Designing a nanobody against a PemK/MazF family toxin

The target is a PemK/MazF family toxin from a type II toxin-antitoxin system of Euryarchaeota, or possibly one domain of it.

Target sequence: MPKQGEIWTAPFPYFDDRGKLTFKIRPTLIVSNDEFNDNALDVIICQISRFEYERILKLPSKMRSKIKIITNNDLDPNTSGKLRNISIIKPYKLFSISKDKLNNYKFIGKLKPKAMSEISLVLKEVFQTENISSQDTP

Starting nanobody: QVQLQESGGGLVQAGGSLRLSCAASGTILSGDISGWYRQAPGKEREFVATIFDPEDINYADSVKGRFTISRDNAKNTVYLQMNSLKPEDTAVYYCAVLGRSSPNFHYWGQGTQVTVSS

Here is the predicted structure of the unmutated complex.
């Protein structure tokens, strides 16, 4: 059963240099929470890509704060496997994939709780979730 | 104030080797991502290698297998060992540091010239 914070390889969509929609097998982070993961047919994943400094500099400064740079030091040491590169997570690059399809791909590892919390905070900011300040019901 | 001082550049014959050094002050390299970039005349600056720790290293495809990045934490210095040098490796090589927790935090050295003659 896939869990939040796990990193799996999965087909992830992107537009190539010619604007054509294509898919590439790459590391992805499960960002949906486990209540959702346990009850839905799908999980929600976000993109992990290779760290490339020049690409980060091309982002607007406000968008640079939305990406997270991760290394193998951010993985739970009790997991087996490693990221092959210093990587970035773009939490806003989201895709929904069925659990049955995801099970055909490879588990890489799991983020430490602190790293996953930082990703969750970015998602909260991007979606501008707000507290419901009161429930005025009889 | 972060300062980065590159050294070790020079002229070398094709197939030869050089080792570049980047000594840092004003920051602790082991807490940040550091790396090497290069710029040949008339070309855009390009990525060569980055390191966070020995298990977290990226190389450009064009140098993988020939170049090795490493860091000496006691000397607060990052290195680039360049072997099997080609004329295409001729460039000014720059050391860079990117703050891992703050991607808007970054610094560059002054550069060191590497020239590979055929």
């Amino acid at each position: 059963m896939p869990k939040q914070g796990e990193i799996w390889t999965a087909p992830f969509p992107y537009f190539d240099d010619r604007g054509k929609l294509t898919f590439k097998i790459r590391p992805t982070l499960i960002v949906s929470n486990d209540e959702f993961n346990d009850n839905a047919l799908d999980v929600i994943i976000c993109q992990i890509s290779r760290f490339e400094y020049e690409r980060i500099l091309k982002l607007p400064s406000k968008m640079r704060s939305k990406i997270k740079i991760i290394t193998n030091n951010d993985l739970d040491p009790n997991t087996s496997g490693k990221l092959r590169n210093i990587s970035i997570i773009k939490p806003y690059k989201l895709f929904s994939i069925s659990k049955d399809k995801l099970n055909n791909y490879k588990f890489i590892g799991k983020l430490k709780p602190k790293a996953m919390s930082e990703i969750s905070l970015v998602l909260k900011e991007v979606f501008q979730t707000e507290n419901i300040s009161s429930q005025d019901t009889p | 104030q972060v300062q980065l001082q590159e050294s070790g550049g020079g002229l070398v014959q094709a197939g030869g080797s050089l080792r570049l050094s980047c000594a840092a002050s004003g920051t602790i390299l082991s807490g940040d991502i550091s790396g090497w970039y290069r710029q040949a005349p008339g070309k855009e600056r390009e990525f060569v290698a980055t390191i966070f720790d020995p298990e977290d290293i990226n190389y450009a495809d064009s140098v993988k297998g020939r170049f090795t990045i490493s860091r000496d934490n006691a000397k607060n210095t990052v290195y680039l060992q360049m072997n099997s040098l080609k004329p295409e490796d001729t460039a000014v090589y720059y050391c860079a540091v990117l703050g891992r927790s703050s991607p808007n935090f970054h610094y560059w050295g002054q550069g060191t010239q590497v020239t590979v003659s055929s």

The site spans helices carrying Y53, E54, L57, R64 and D74, a strand through I69, and loops holding F51, T71 and I86. Numbering is sequential along each chain, without an antibody scheme. Every structure is computed, and every verdict on binding is a prediction drawn from those models rather than a measurement. Substitutions are always in the nanobody, and the starting design is our first lead.

1. Do D56G in CDR2 and L98I in CDR3 do anything to binding? Prediction: yes, they weaken it. D56 hydrogen-bonds to the target's N72, while L98 lies against its F51, Y53 and I69. Glycine removes a side chain and isoleucine reshapes one, but the variant cannot be placed reliably, and we cannot apportion blame.

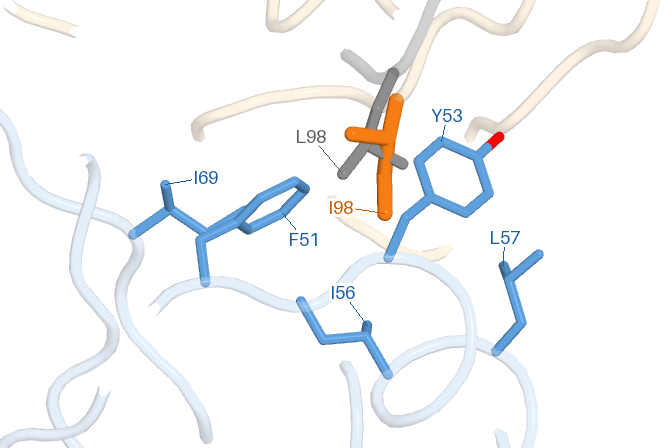
L98I near target F51, Y53 and I69, with the old side chain gray, the new one orange and target residues blue. Only one of the repeated predictions is pictured each time, with dashes for its possible hydrogen bonds; the text follows the consensus of the predictions, so the two can differ.

2. How does R100P in CDR3 stack up against the current lead? Prediction: far behind it. Arginine rests on the target's I69 and forms a salt bridge with its D74. Proline has no charge and constrains the backbone, either of which could explain why no dependable pose emerges.

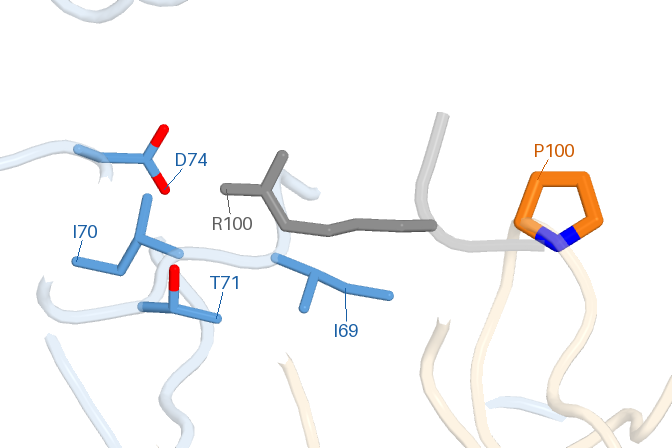
R100P laid onto the earlier design's pose, near target I69 and D74.

3. How should G99N in CDR3 rank against the current lead? Prediction: above it, so we keep it. Neither residue steadily touches the target, so the effect is probably indirect, perhaps through loop shape. Elsewhere, framework R45 gains a salt bridge to target E54, and binder N58 gains hydrogen bonds to target R84 and N85. Losses include binder E55's salt bridge to target K82.

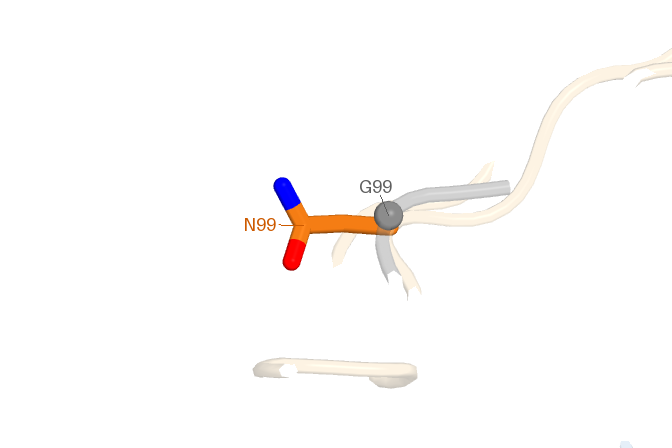
G99N, with no target residue close enough to draw.

4. Is G31T in CDR1 with R100K an upgrade or a downgrade? Prediction: an upgrade, and both carry forward. Position 31 makes no steady contact either way. Lysine preserves the D74 salt bridge and the hydrogen bond to I69's backbone, adds contact with T71, and here avoids arginine's closeness to the target's positive K68. The E55 salt bridge also returns. Lysine may fit better, but the pair shares the credit.

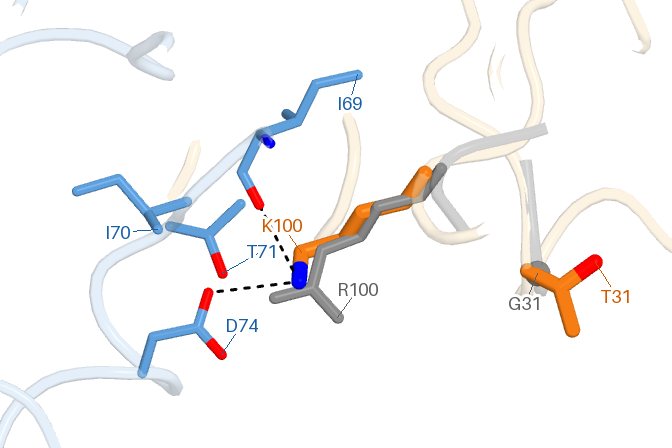
R100K and G31T, with target I69, T71 and D74.

5. Can L98F out-bind the current lead? Prediction: no, it falls far short. Leucine touches the target's F51, Y53 and I56; phenylalanine loses I56. Backbone hydrogen bonds from binder V97 and Y107 to Y53 also disappear, suggesting that the rigid ring pushes its neighbours out of position.

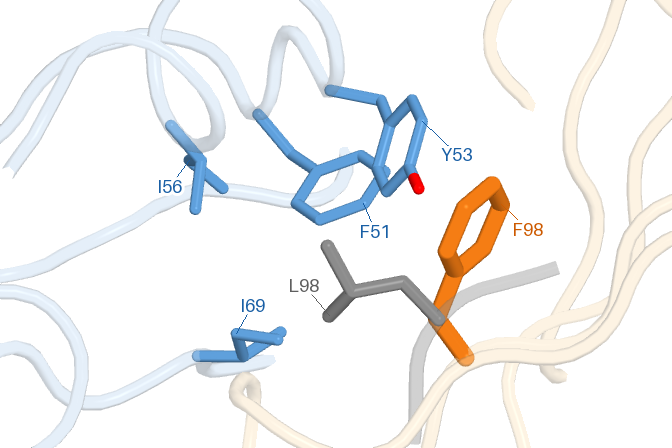
L98F among target F51, Y53, I56 and I69.

6. Do D53V in CDR2 and K100S change binding? Prediction: yes, they weaken it greatly, leaving the pose uncertain. The binder's D53 only grazes target N73, whereas K100 pairs with D74. Short, neutral serine is therefore the likelier culprit, though this step does not isolate it.

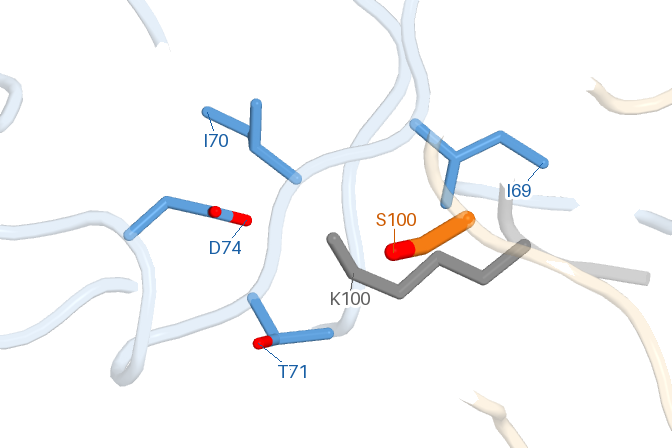
K100S near target I69, T71 and D74.

7. How does D56R with N104Q in CDR3 compare with the current lead? Prediction: far behind it. D56 hydrogen-bonds to the target's N72, and N104 to its S61 and R64. Both replacements are longer, and arginine reverses a charge. Either might spoil these bonds, but the model offers no trustworthy placement to check.

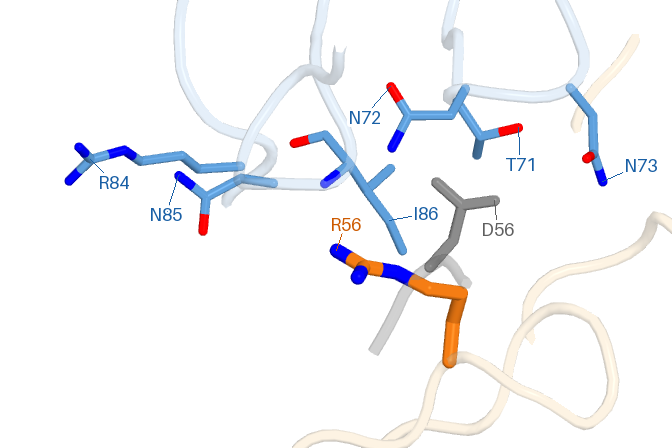
D56R near target T71, N72 and I86.

8. Where should I33R in CDR1, N58V in CDR2 and P103R in CDR3 together rank? Prediction: far below the current lead, with no reliable pose. I33 nestles against the target's F51, I69 and I86, and P103 against its R64 and I69. The arginines would bring charge to these largely nonpolar contacts, while valine lacks N58's hydrogen-bonding amide. Any of them could be responsible.

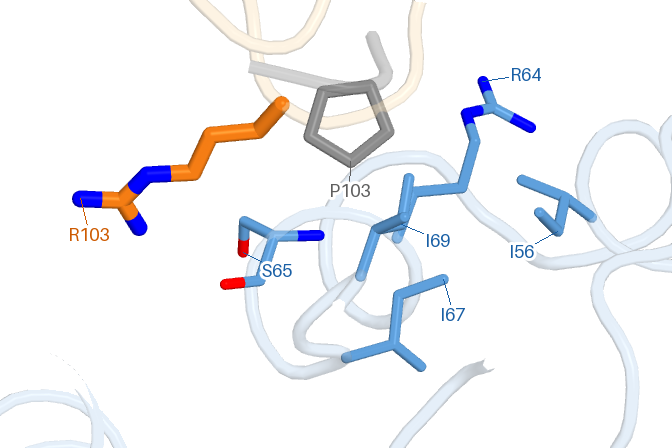
P103R laid onto the earlier design's pose, near target R64, I67 and I69.

9. Are N99A, N104S and H106F, all in CDR3, an upgrade or a downgrade? Prediction: a large downgrade. Position 99 loses only a faint touch, and phenylalanine adds target Y53 to histidine's contact with L57. Serine, however, gives up N104's hydrogen bonds to S61 and R64, and the backbone bonds to Y53 vanish. The lost bonds plausibly outweigh the added packing.

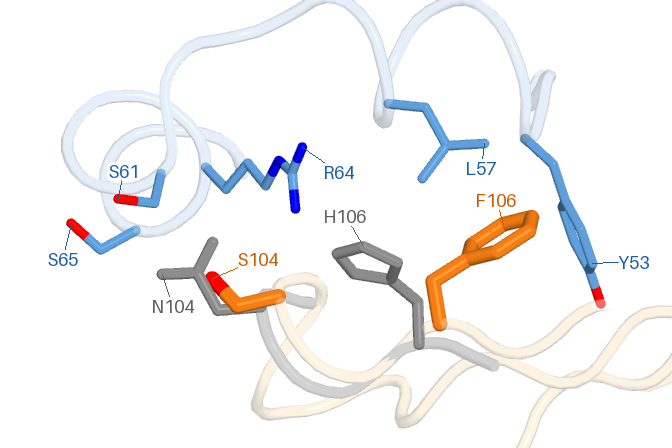
H106F and N104S near target Y53, L57, S61 and R64.

10. Can the variant with I33L, F52L in CDR2 and P103W out-bind the current lead? Prediction: no, it falls far short. The original residues cover the target's F51, I69 and T71, among others. All the replacements are hydrophobic too, yet no convincing complex forms, so shape probably matters as well as greasiness.

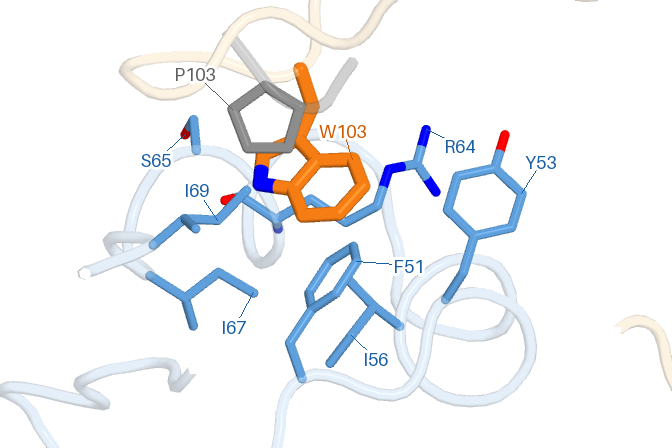
P103W near target R64, I67 and I69.

11. Do I33Y and Y107H in CDR3 affect binding? Prediction: yes, they weaken it greatly. Histidine keeps position 107's backbone bond to target Y53. Tyrosine at 33 retains F51 but trades I69 and I86 for Y53, and CDR2 loses hydrogen bonds to N72 and R84. The bulkier ring is the more plausible cause.

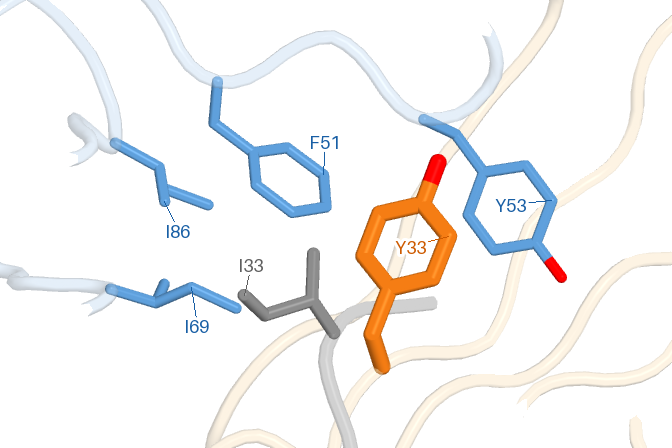
I33Y among target F51, Y53, I69 and I86.

12. How does D56E stack up against the current lead? Prediction: far behind it. Glutamate keeps the charge and the hydrogen bonds to target N72, but loses contact with I86, and neighbouring E55 loses its salt bridge. The extra length may strain the fit, although these contacts do not fully explain so large a drop.

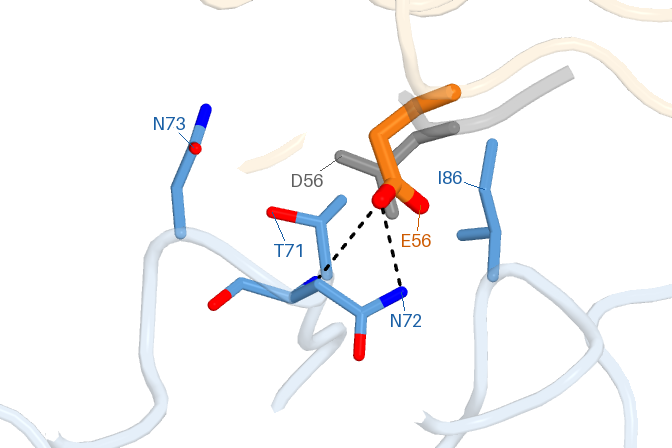
D56E near target T71, N72 and I86.

13. How should K100T rank against the current lead? Prediction: far below it, with the placement unresolved. Threonine cannot replace lysine's reach across target I69 and T71 or its salt bridge to D74. Alongside proline and serine, it suggests that this position needs a long, positive side chain.

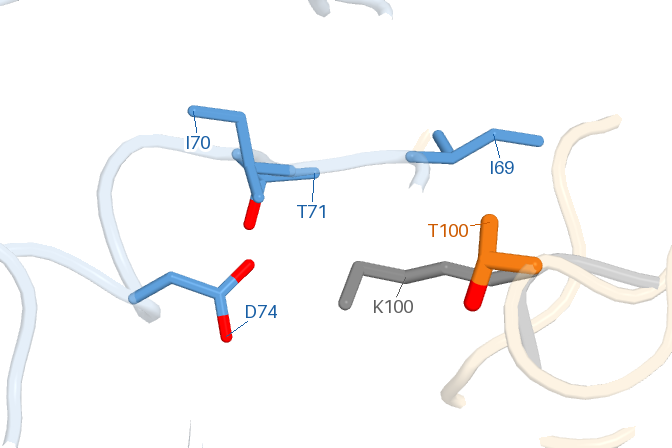
K100T near target I69, T71 and D74.

14. Is the combination of I28T in CDR1 with L98M and S102N in CDR3 an upgrade or a downgrade? Prediction: an upgrade, and all three carry forward. Positions 28 and 102 make no steady contact before or after. Methionine keeps leucine's contacts with target F51, Y53 and I56 and adds I69, while binder P103 gains I67. A flexible chain may suit this hydrophobic patch, though methionine is not tested alone.

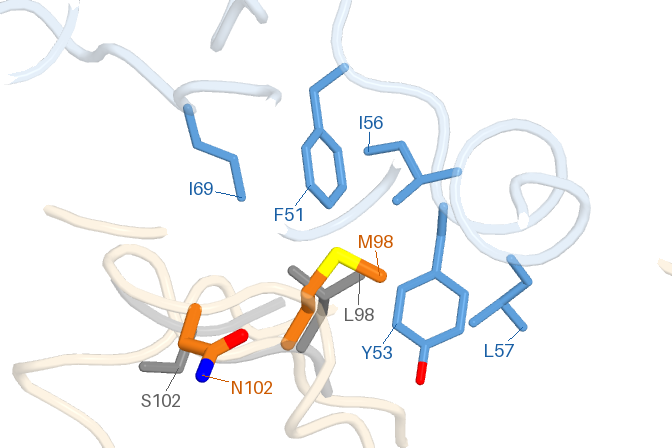
L98M and S102N, with target F51, Y53, I56 and I69.

15. Can the CDR2 variant F52L, D56W and N58D out-bind the current lead? Prediction: no, it falls far short. Leucine shifts from target T71 to I86. Tryptophan spreads along the loop from L83 to I86 but forfeits the N72 hydrogen bonds, and D58 exchanges asparagine's bonds to that loop for a salt bridge with R50. Broader contact apparently fails to replace the hydrogen bonds.

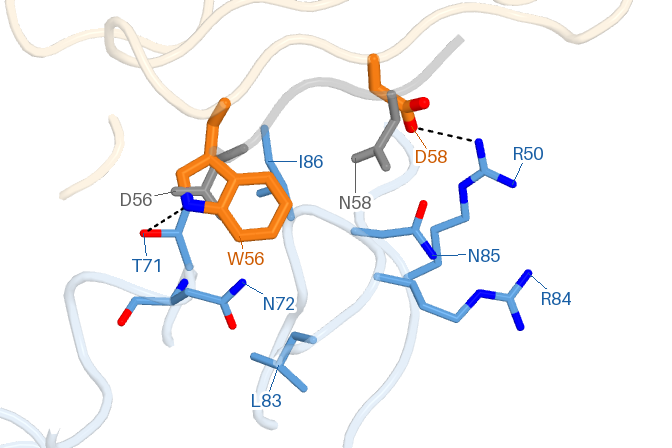
D56W and N58D near target R50, N72, R84, N85 and I86.

16. Do N99E and Y107A do anything to binding? Prediction: not really, so the current lead stays. Position 99 still only brushes target I69, and alanine preserves the bond to Y53 because it comes from the backbone. Neither side chain seems to contribute much directly.

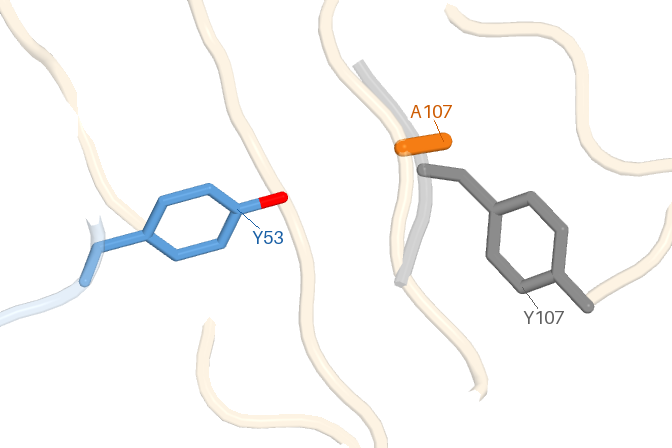
Y107A beside target Y53.

17. How does V97A in CDR3 compare with the current lead? Prediction: roughly level, and it is not adopted. This position also holds target Y53 through a backbone hydrogen bond, which survives the smaller side chain.

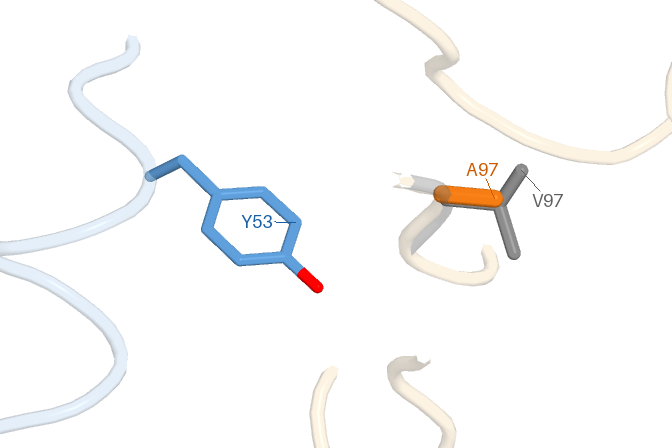
V97A beside target Y53.

The best design is the one from step 14, carrying I28T, G31T, L98M, G99N, R100K and S102N. It is predicted to bind far better than the start, with a confidently modelled interface.

Final nanobody: QVQLQESGGGLVQAGGSLRLSCAASGTTLSTDISGWYRQAPGKEREFVATIFDPEDINYADSVKGRFTISRDNAKNTVYLQMNSLKPEDTAVYYCAVMNKSNPNFHYWGQGTQVTVSS

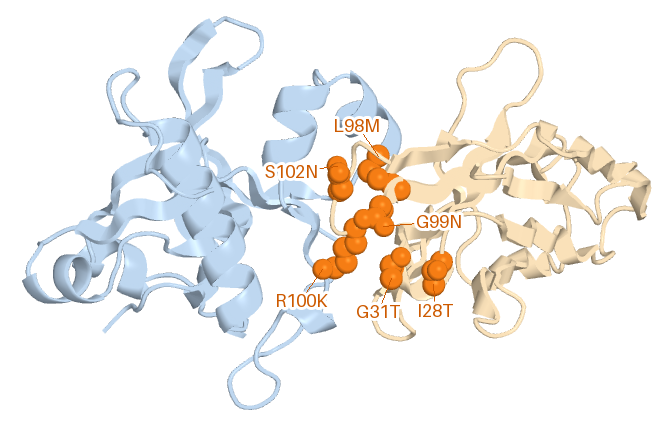
The final complex, with the target pale blue, the binder pale orange and side chains that differ from the start as orange spheres.

What does this target want from a binder? For its hydrophobic patch around F51, Y53 and I69, the predictions favor isoleucine at 33 and a flexible aliphatic chain at 98, with methionine in the best design. They favor a long, positive residue at 100 to reach D74, even though the final lysine lies near the target's K68.

Around that core, they favor short polar side chains: D56 for the target's N72, N58 for its R84 to I86 loop, and N104 for its S61 and R64. Positions 97 and 107 hold Y53 through their backbones and tolerate alanine, while asparagine is preferred to glycine at 99 despite scant contact. The predictions argue against aromatic rings at 98 and probably 33, against lengthening D56, and against short, neutral residues at 100.